# Exploring an antibody interface with a YbjQ family protein

The target was a YbjQ family protein from Eubacteriales.

Target sequence: MLLLNIDYIPGKKIQALGLVKGSVVQSKNFGKDFMAGMKTLVGGEIESYTQLLNEARQIATKRMVDEAERMEADAVINIRYASSSLMQSAAELTSYGTAVRIVGEE

Starting antibody Fv, numbered sequentially along each chain: VH: EVQLVESGGGLVQPGGSLRLSCAASGYTDDIAFINWVRQAPGKGLEWVGWIFVQNGEATYAADFKRRFTFSLDTSKSTAYLQMNSLRAEDTAVYYCAKIRPTRSGGGAAFGVWGQGTLVTVSS VL: DIQLTQSPSSLSASVGDRVTITCSASQDVSDYLNWYQQKPGKAPKVLIYFASSLQSGVPSRFSGSGSGTDFTLTISSLQPEDFATYYCQQDYGLHYTFGQGTKVEIK

Every structure and outcome here is a computed prediction, not a measurement.

## Trial 1: VH F33T

With VH F33T, predicted affinity for the target worsened sharply. VH Phe33, in CDR-H1, had rested against target Lys62 and Val65, whereas the threonine variant could not be placed reliably on the target. A short, polar side chain probably could not cover the valine and the lysine's hydrocarbon stem as the ring had. The starting design remained the incumbent, the best design so far.

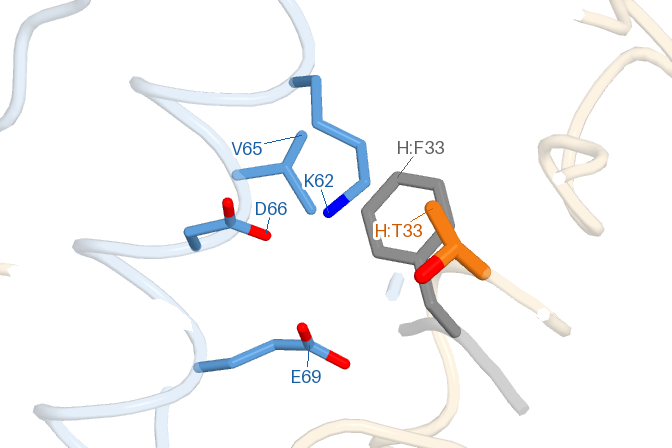
VH F33T, with the old side chain in gray, the new one in orange, and target Lys62, Val65, Asp66 and Glu69 in blue. In every panel, a dashed line is a polar contact in that particular model; the description keeps to bonds found in a majority of the models.

## Trial 2: VH F33E and VH K98H

The variant with VH F33E and VH K98H was predicted to perform far worse than the incumbent, and its binding geometry was uncertain. Glutamate replaced the ring over target Lys62 and Val65, while a shorter, mostly neutral histidine replaced the lysine that had formed a salt bridge with target Glu69. Either loss could have been responsible.

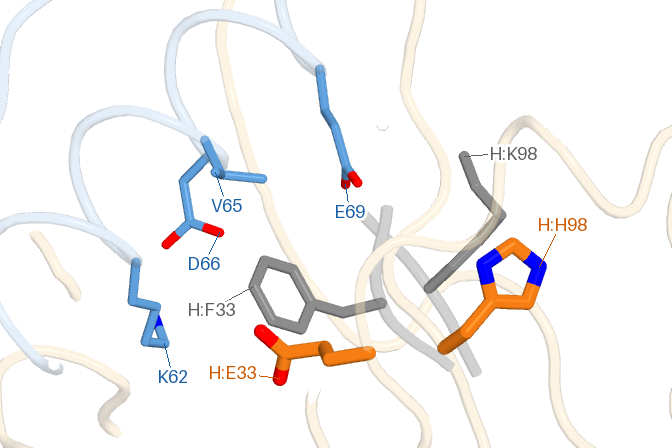
VH F33E and VH K98H beside target Lys62, Val65, Asp66 and Glu69.

## Trial 3: VH T102Q

For VH T102Q, predicted affinity was essentially unaltered. VH Thr102, in CDR-H3, had made a backbone-to-backbone hydrogen bond with target Arg70. Glutamine kept that bond and also leaned against the arginine, but the added contact brought no evident benefit, so the incumbent stayed.

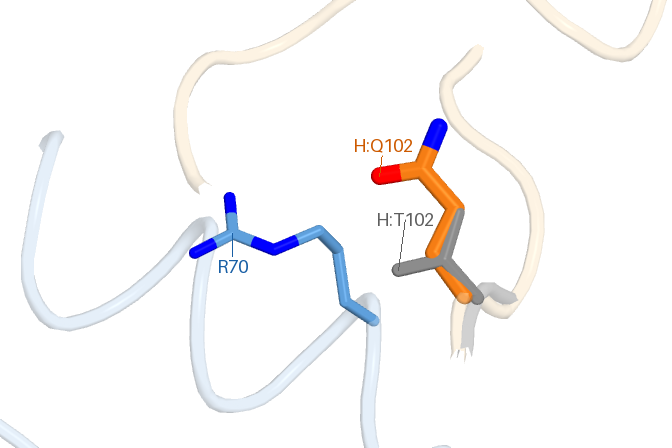
VH T102Q beside target Arg70.

## Trial 4: VH T102S

Computed against the incumbent, VH T102S was positive for binding and was carried forward. Serine preserved the same main-chain hydrogen bond with target Arg70, so the contacts did not explain the gain. Removing threonine's methyl group without adding glutamine's length may have let the loop settle more comfortably.

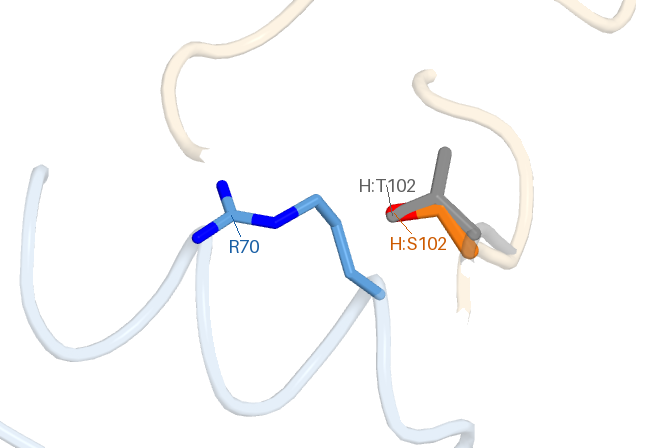
VH T102S beside target Arg70.

## Trial 5: VH I99R and VL Y96Q

With VH I99R and VL Y96Q, modelled affinity fell steeply. In the incumbent, VH Ile99 had lain against target Glu69 and Arg70, and VL Tyr96 had hydrogen-bonded to target Lys62. The variant gave no dependable complex. The new arginine may have been repelled by target Arg70, or glutamine may have been too short to reach the lysine.

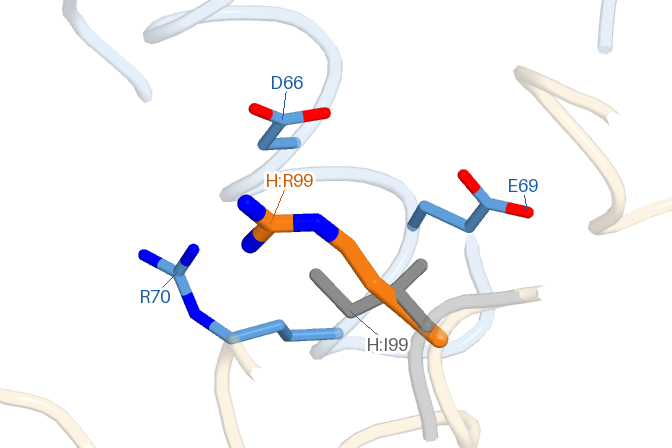
VH I99R laid onto the earlier design's pose, with target Asp66, Glu69 and Arg70.

## Trial 6: VH P101S

Against the target, VH P101S was predicted to perform much worse than the incumbent. VH Pro101 had made close contact with target Glu72, and with serine no convincing binding mode emerged. Because proline restricts the backbone, the mutation may have loosened CDR-H3 as well as removing a contact surface.

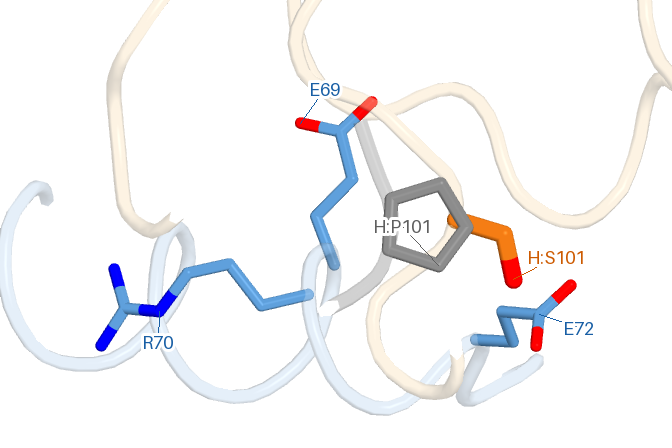
VH P101S laid onto the earlier design's pose, with target Glu69, Arg70 and Glu72.

## Trial 7: VH A32P and VL Y92R

For VH A32P with VL Y92R, predicted affinity was severely compromised, and the antibody's placement was unreliable. VH Ala32 had touched target Met1 and Glu69 and bonded to the latter through its backbone, while the backbone of VL Tyr92 had hydrogen-bonded to target Arg63. Proline lacks an amide hydrogen to donate, and arginine would bring like charge near target Arg63, so both were plausible causes.

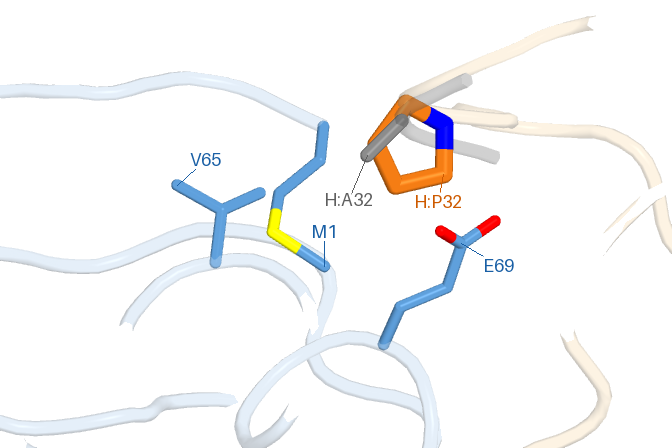
VH A32P laid onto the earlier design's pose, with target Met1, Val65 and Glu69.

## Trial 8: VH A32K and VH A108G

The computed outcome for VH A32K with VH A108G was strongly negative for binding. No trustworthy complex was obtained. Lysine may have been too large for the space VH Ala32 had occupied against target Met1 and Glu69, despite complementing the glutamate's charge. VH Ala108 had only grazed target Lys62 and Asp66, but glycine there could have made CDR-H3 too flexible.

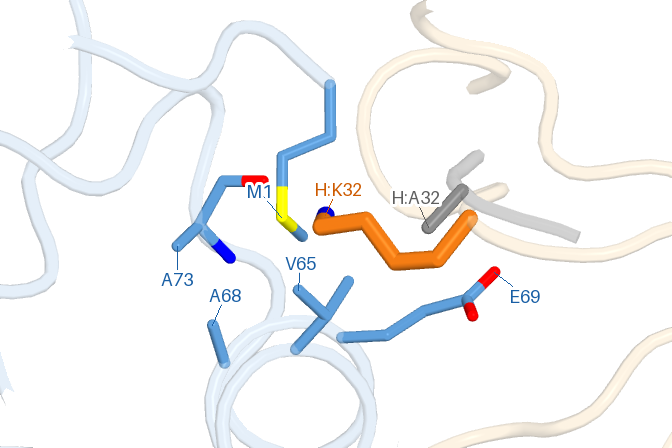
VH A32K laid onto the earlier design's pose, with target Met1, Val65, Ala68, Glu69 and Ala73.

## Trial 9: VH D30R and VH F33Y

With VH D30R and VH F33Y, predicted affinity improved, and both joined VH T102S in the incumbent. VH Asp30 had sat against target Glu72, pairing like charges. Arginine instead formed a salt bridge with target Asp74, hydrogen-bonded to the backbone of target Glu72, and lay along target Glu72, Ala73, Asp74 and Arg101, although the last shared its charge. VH Tyr33 retained the ring contact with target Lys62 and Val65.

Elsewhere, VH Tyr27 lost its hydrogen bond and packing with target Asp74, and VH Ala32 lost its packing against target Met1. Reversing the charge beside an acidic patch seemed the likeliest source of the gain, but neither mutation was tested alone.

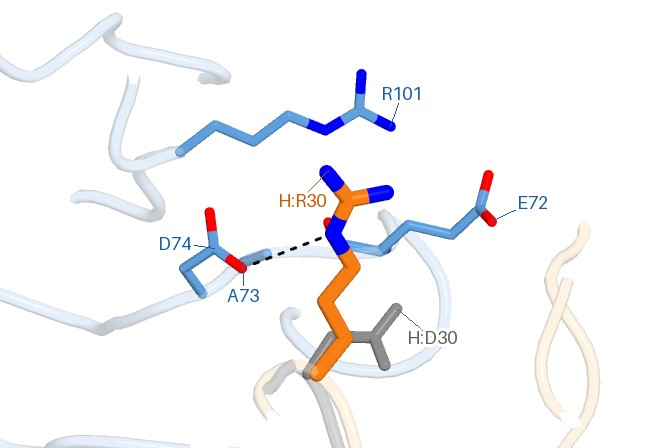
VH D30R with target Glu72, Ala73, Asp74 and Arg101.

## Trial 10: VH I99L

The VH I99L variant was predicted to perform on par with the incumbent and was not adopted. Leucine, like isoleucine, nestled against target Asp66, Glu69 and Arg70. VH Ala32 regained contact with target Met1, while VH Arg30 lost its packing with target Ala73. The site apparently accepted either branching pattern in a hydrophobic side chain of this size.

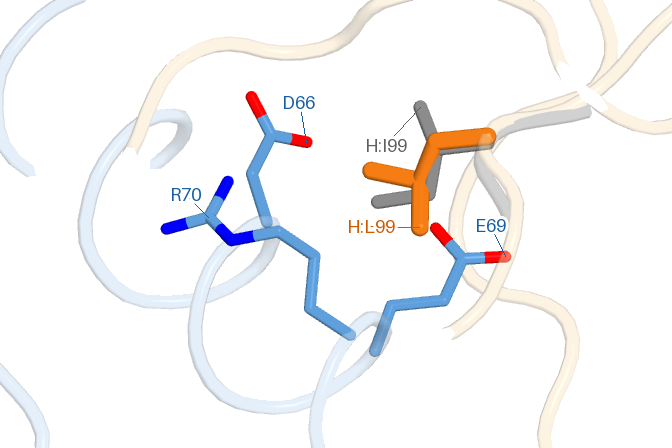
VH I99L with target Asp66, Glu69 and Arg70.

## Trial 11: VH D29L

For VH D29L, modelled affinity was about the same, leaving the incumbent in place. Leucine kept aspartate's main-chain hydrogen bond to the backbone of target Met1 and added contact with target Asp74. The similar results for such different side chains suggested that this position worked mainly through its backbone.

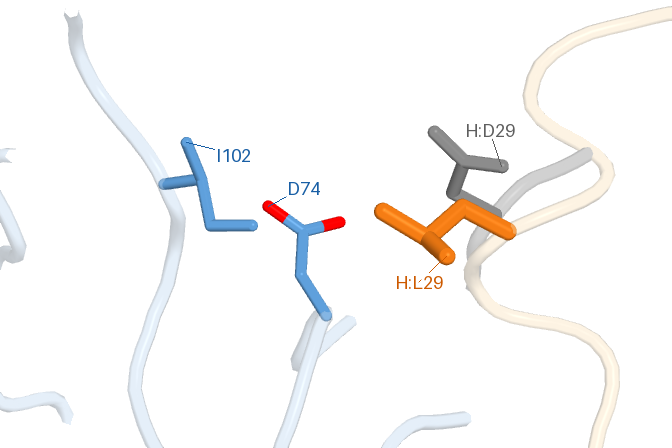
VH D29L with target Asp74 and Ile102.

## Trial 12: VH D29L and VH I99L

Computed together against the incumbent, VH D29L and VH I99L were flat for binding. VH Leu29 again bonded to target Met1 and touched target Asp74, and VH Leu99 maintained the contacts with target Asp66, Glu69 and Arg70. Even a new salt bridge between VH Arg30 and target Glu72 did not turn two neutral mutations into a gain, and neither was kept.

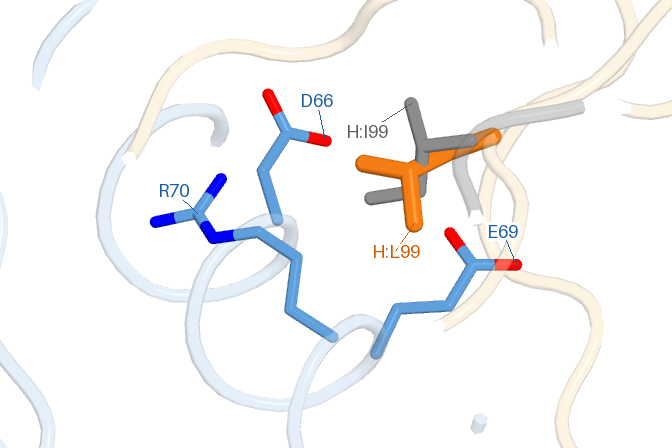
VH I99L in the double mutant, with target Asp66, Glu69 and Arg70.

## Trial 13: VH A32P

With VH A32P alone, predicted affinity worsened. Proline fitted against target Val65 and Glu69 but gave up alanine's backbone hydrogen bond to that glutamate. Neighbouring VH Ile31 also lost its main-chain bond with target Met1. The new packing apparently could not compensate for disrupting the backbone bonds of CDR-H1, which may also have contributed in trial 7.

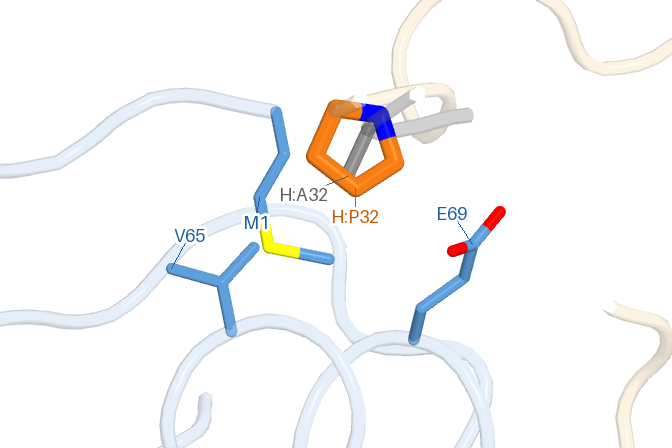
VH A32P with target Met1, Val65 and Glu69.

## Trial 14: VH R30G and VH G107R

The variant with VH R30G and VH G107R was predicted to perform far worse than the incumbent. VH Gly30 surrendered arginine's interactions with target Glu72, Asp74 and Arg101, only brushing target Met1, Glu69 and Ala73. VH Arg107 lost glycine's backbone hydrogen bond to target Arg70 and scarcely met that residue.

Either loss could have mattered. The return of the hydrogen bond from VH Tyr27 to target Asp74 did not make up the difference, nor did new contacts from VH Glu57 to target Gln58 and from VL Tyr96 to target Lys62.

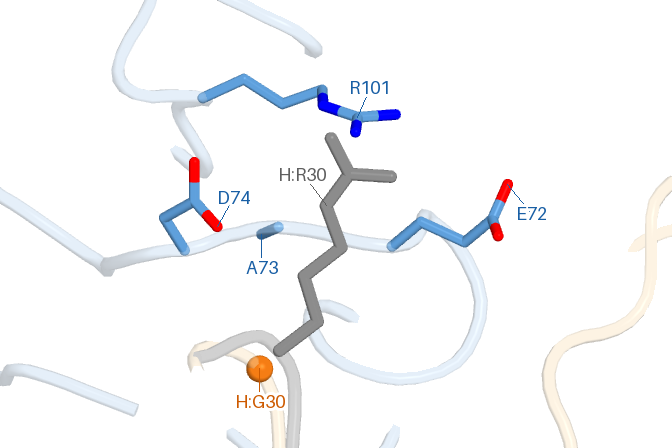
VH R30G with target Glu72, Ala73, Asp74 and Arg101.

## Trial 15: VH R30D and VL G93M

For VH R30D with VL G93M, expected affinity was heavily compromised. VH Asp30 traded arginine's network around target Glu72 and Asp74 for a main-chain bond with target Met1, and VH Ala32 lost its backbone bond to target Glu69. VL Met93 pressed against target Ile59, which glycine had hardly reached.

VH Gln54 also gained a hydrogen bond to the backbone of target Leu3, and VH Glu57 gained a salt bridge with target Arg57 and contact with target Gln58. Returning a negative charge to the acidic patch plausibly outweighed these additions, although methionine's bulk could also have hurt.

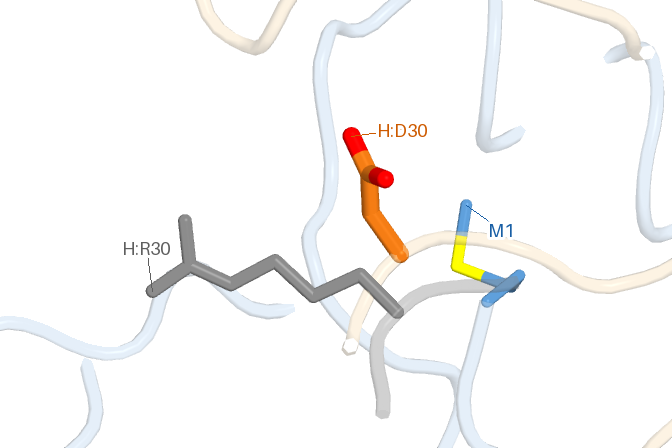
VH R30D with target Met1, the old binder laid onto the new pose.

## Trial 16: VH W50Y

Computed against the incumbent, VH W50Y was neutral for binding and was not retained. Tyrosine took over tryptophan's contact with target Lys62 from this CDR-H2 position, and VH Ala32 picked up contact with target Met1. The smaller aromatic side chain appeared sufficient to flank the lysine.

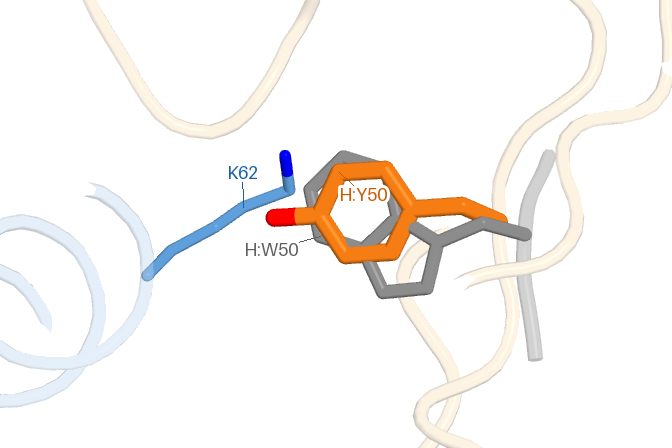
VH W50Y beside target Lys62.

## Trial 17: VH Y33W and VL Y96R

With VH Y33W and VL Y96R, predicted affinity dropped sharply. Tryptophan still covered target Lys62 and Val65, but VL Arg96 replaced a hydrogen bond to that lysine with a nearby positive charge.

The antibody shifted on the target. VH Arg30 let go of target Glu72 and took over the backbone bond to target Met1 from VH Asp29, while VH Gln54 bonded to target Leu3 and VH Glu57 paired with target Arg57. Repulsion at target Lys62 was a reasonable explanation for the drop, but crowding by tryptophan could not be excluded.

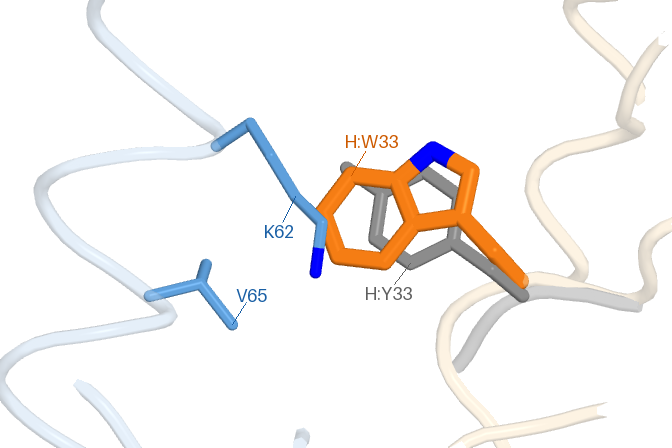
VH Y33W with target Lys62 and Val65, the old binder laid onto the new pose.

## Trial 18: VH R100I

The VH R100I variant was predicted to perform about as well as the incumbent, which stayed. Both arginine and isoleucine made only glancing contact with target Arg70, so this side chain probably contributed little to the interface.

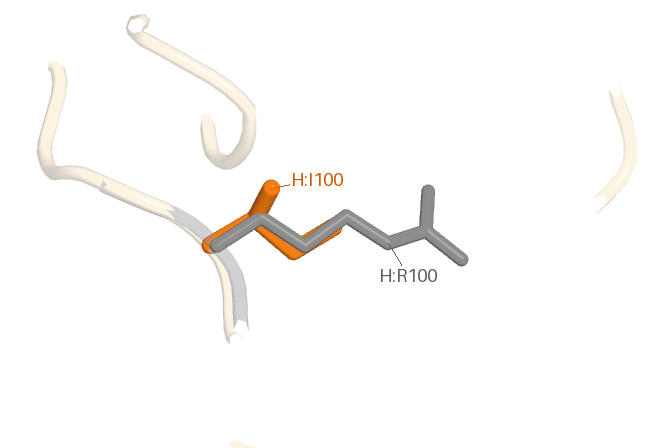
VH R100I, with no target residue close enough to be drawn.

## The final design and what the target favored

The best design came from trial 9 and carried VH D30R, F33Y and T102S, with VL unchanged. It was predicted to bind better than the starting design, and its interface was modelled with confidence.

Final sequence: VH: EVQLVESGGGLVQPGGSLRLSCAASGYTDRIAYINWVRQAPGKGLEWVGWIFVQNGEATYAADFKRRFTFSLDTSKSTAYLQMNSLRAEDTAVYYCAKIRPSRSGGGAAFGVWGQGTLVTVSS VL: DIQLTQSPSSLSASVGDRVTITCSASQDVSDYLNWYQQKPGKAPKVLIYFASSLQSGVPSRFSGSGSGTDFTLTISSLQPEDFATYYCQQDYGLHYTFGQGTKVEIK

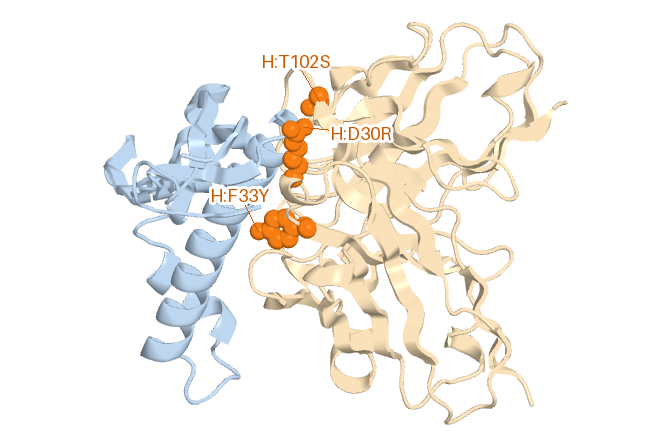
The final complex, with the target in pale blue, the binder in pale orange and the side chains that differ from the start as orange spheres.

Along the target's helix, the predictions favored aromatic residues around Lys62: phenylalanine or tyrosine at VH 33, tryptophan or tyrosine at VH 50, and a hydrogen-bonding tyrosine at VL 96. Farther along, the favored designs paired VH Lys98 with target Glu69 and laid isoleucine or leucine at VH 99 against target Glu69 and Arg70. At the acidic patch of target Glu72 and Asp74, they kept VH Pro101 and did best with arginine at VH 30, introduced together with VH Tyr33.

Backbone bonds also carried the modelled interface, linking VH 29 and 31 to target Met1, VH Ala32 to target Glu69, VH Gly107 to target Arg70, and VL Tyr92 to target Arg63. Serine was preferred at VH 102, while extra side-chain contact there or at VH 29 brought no gain.

The predictions argued most directly against threonine at VH 33, proline at VH 32 and serine at VH 101. Less certainly, because the mutations came in pairs, they also discouraged glycine or aspartate at VH 30, lysine at VH 32, losing the salt bridge of VH Lys98, and adding arginine beside target Lys62, Arg63 or Arg70.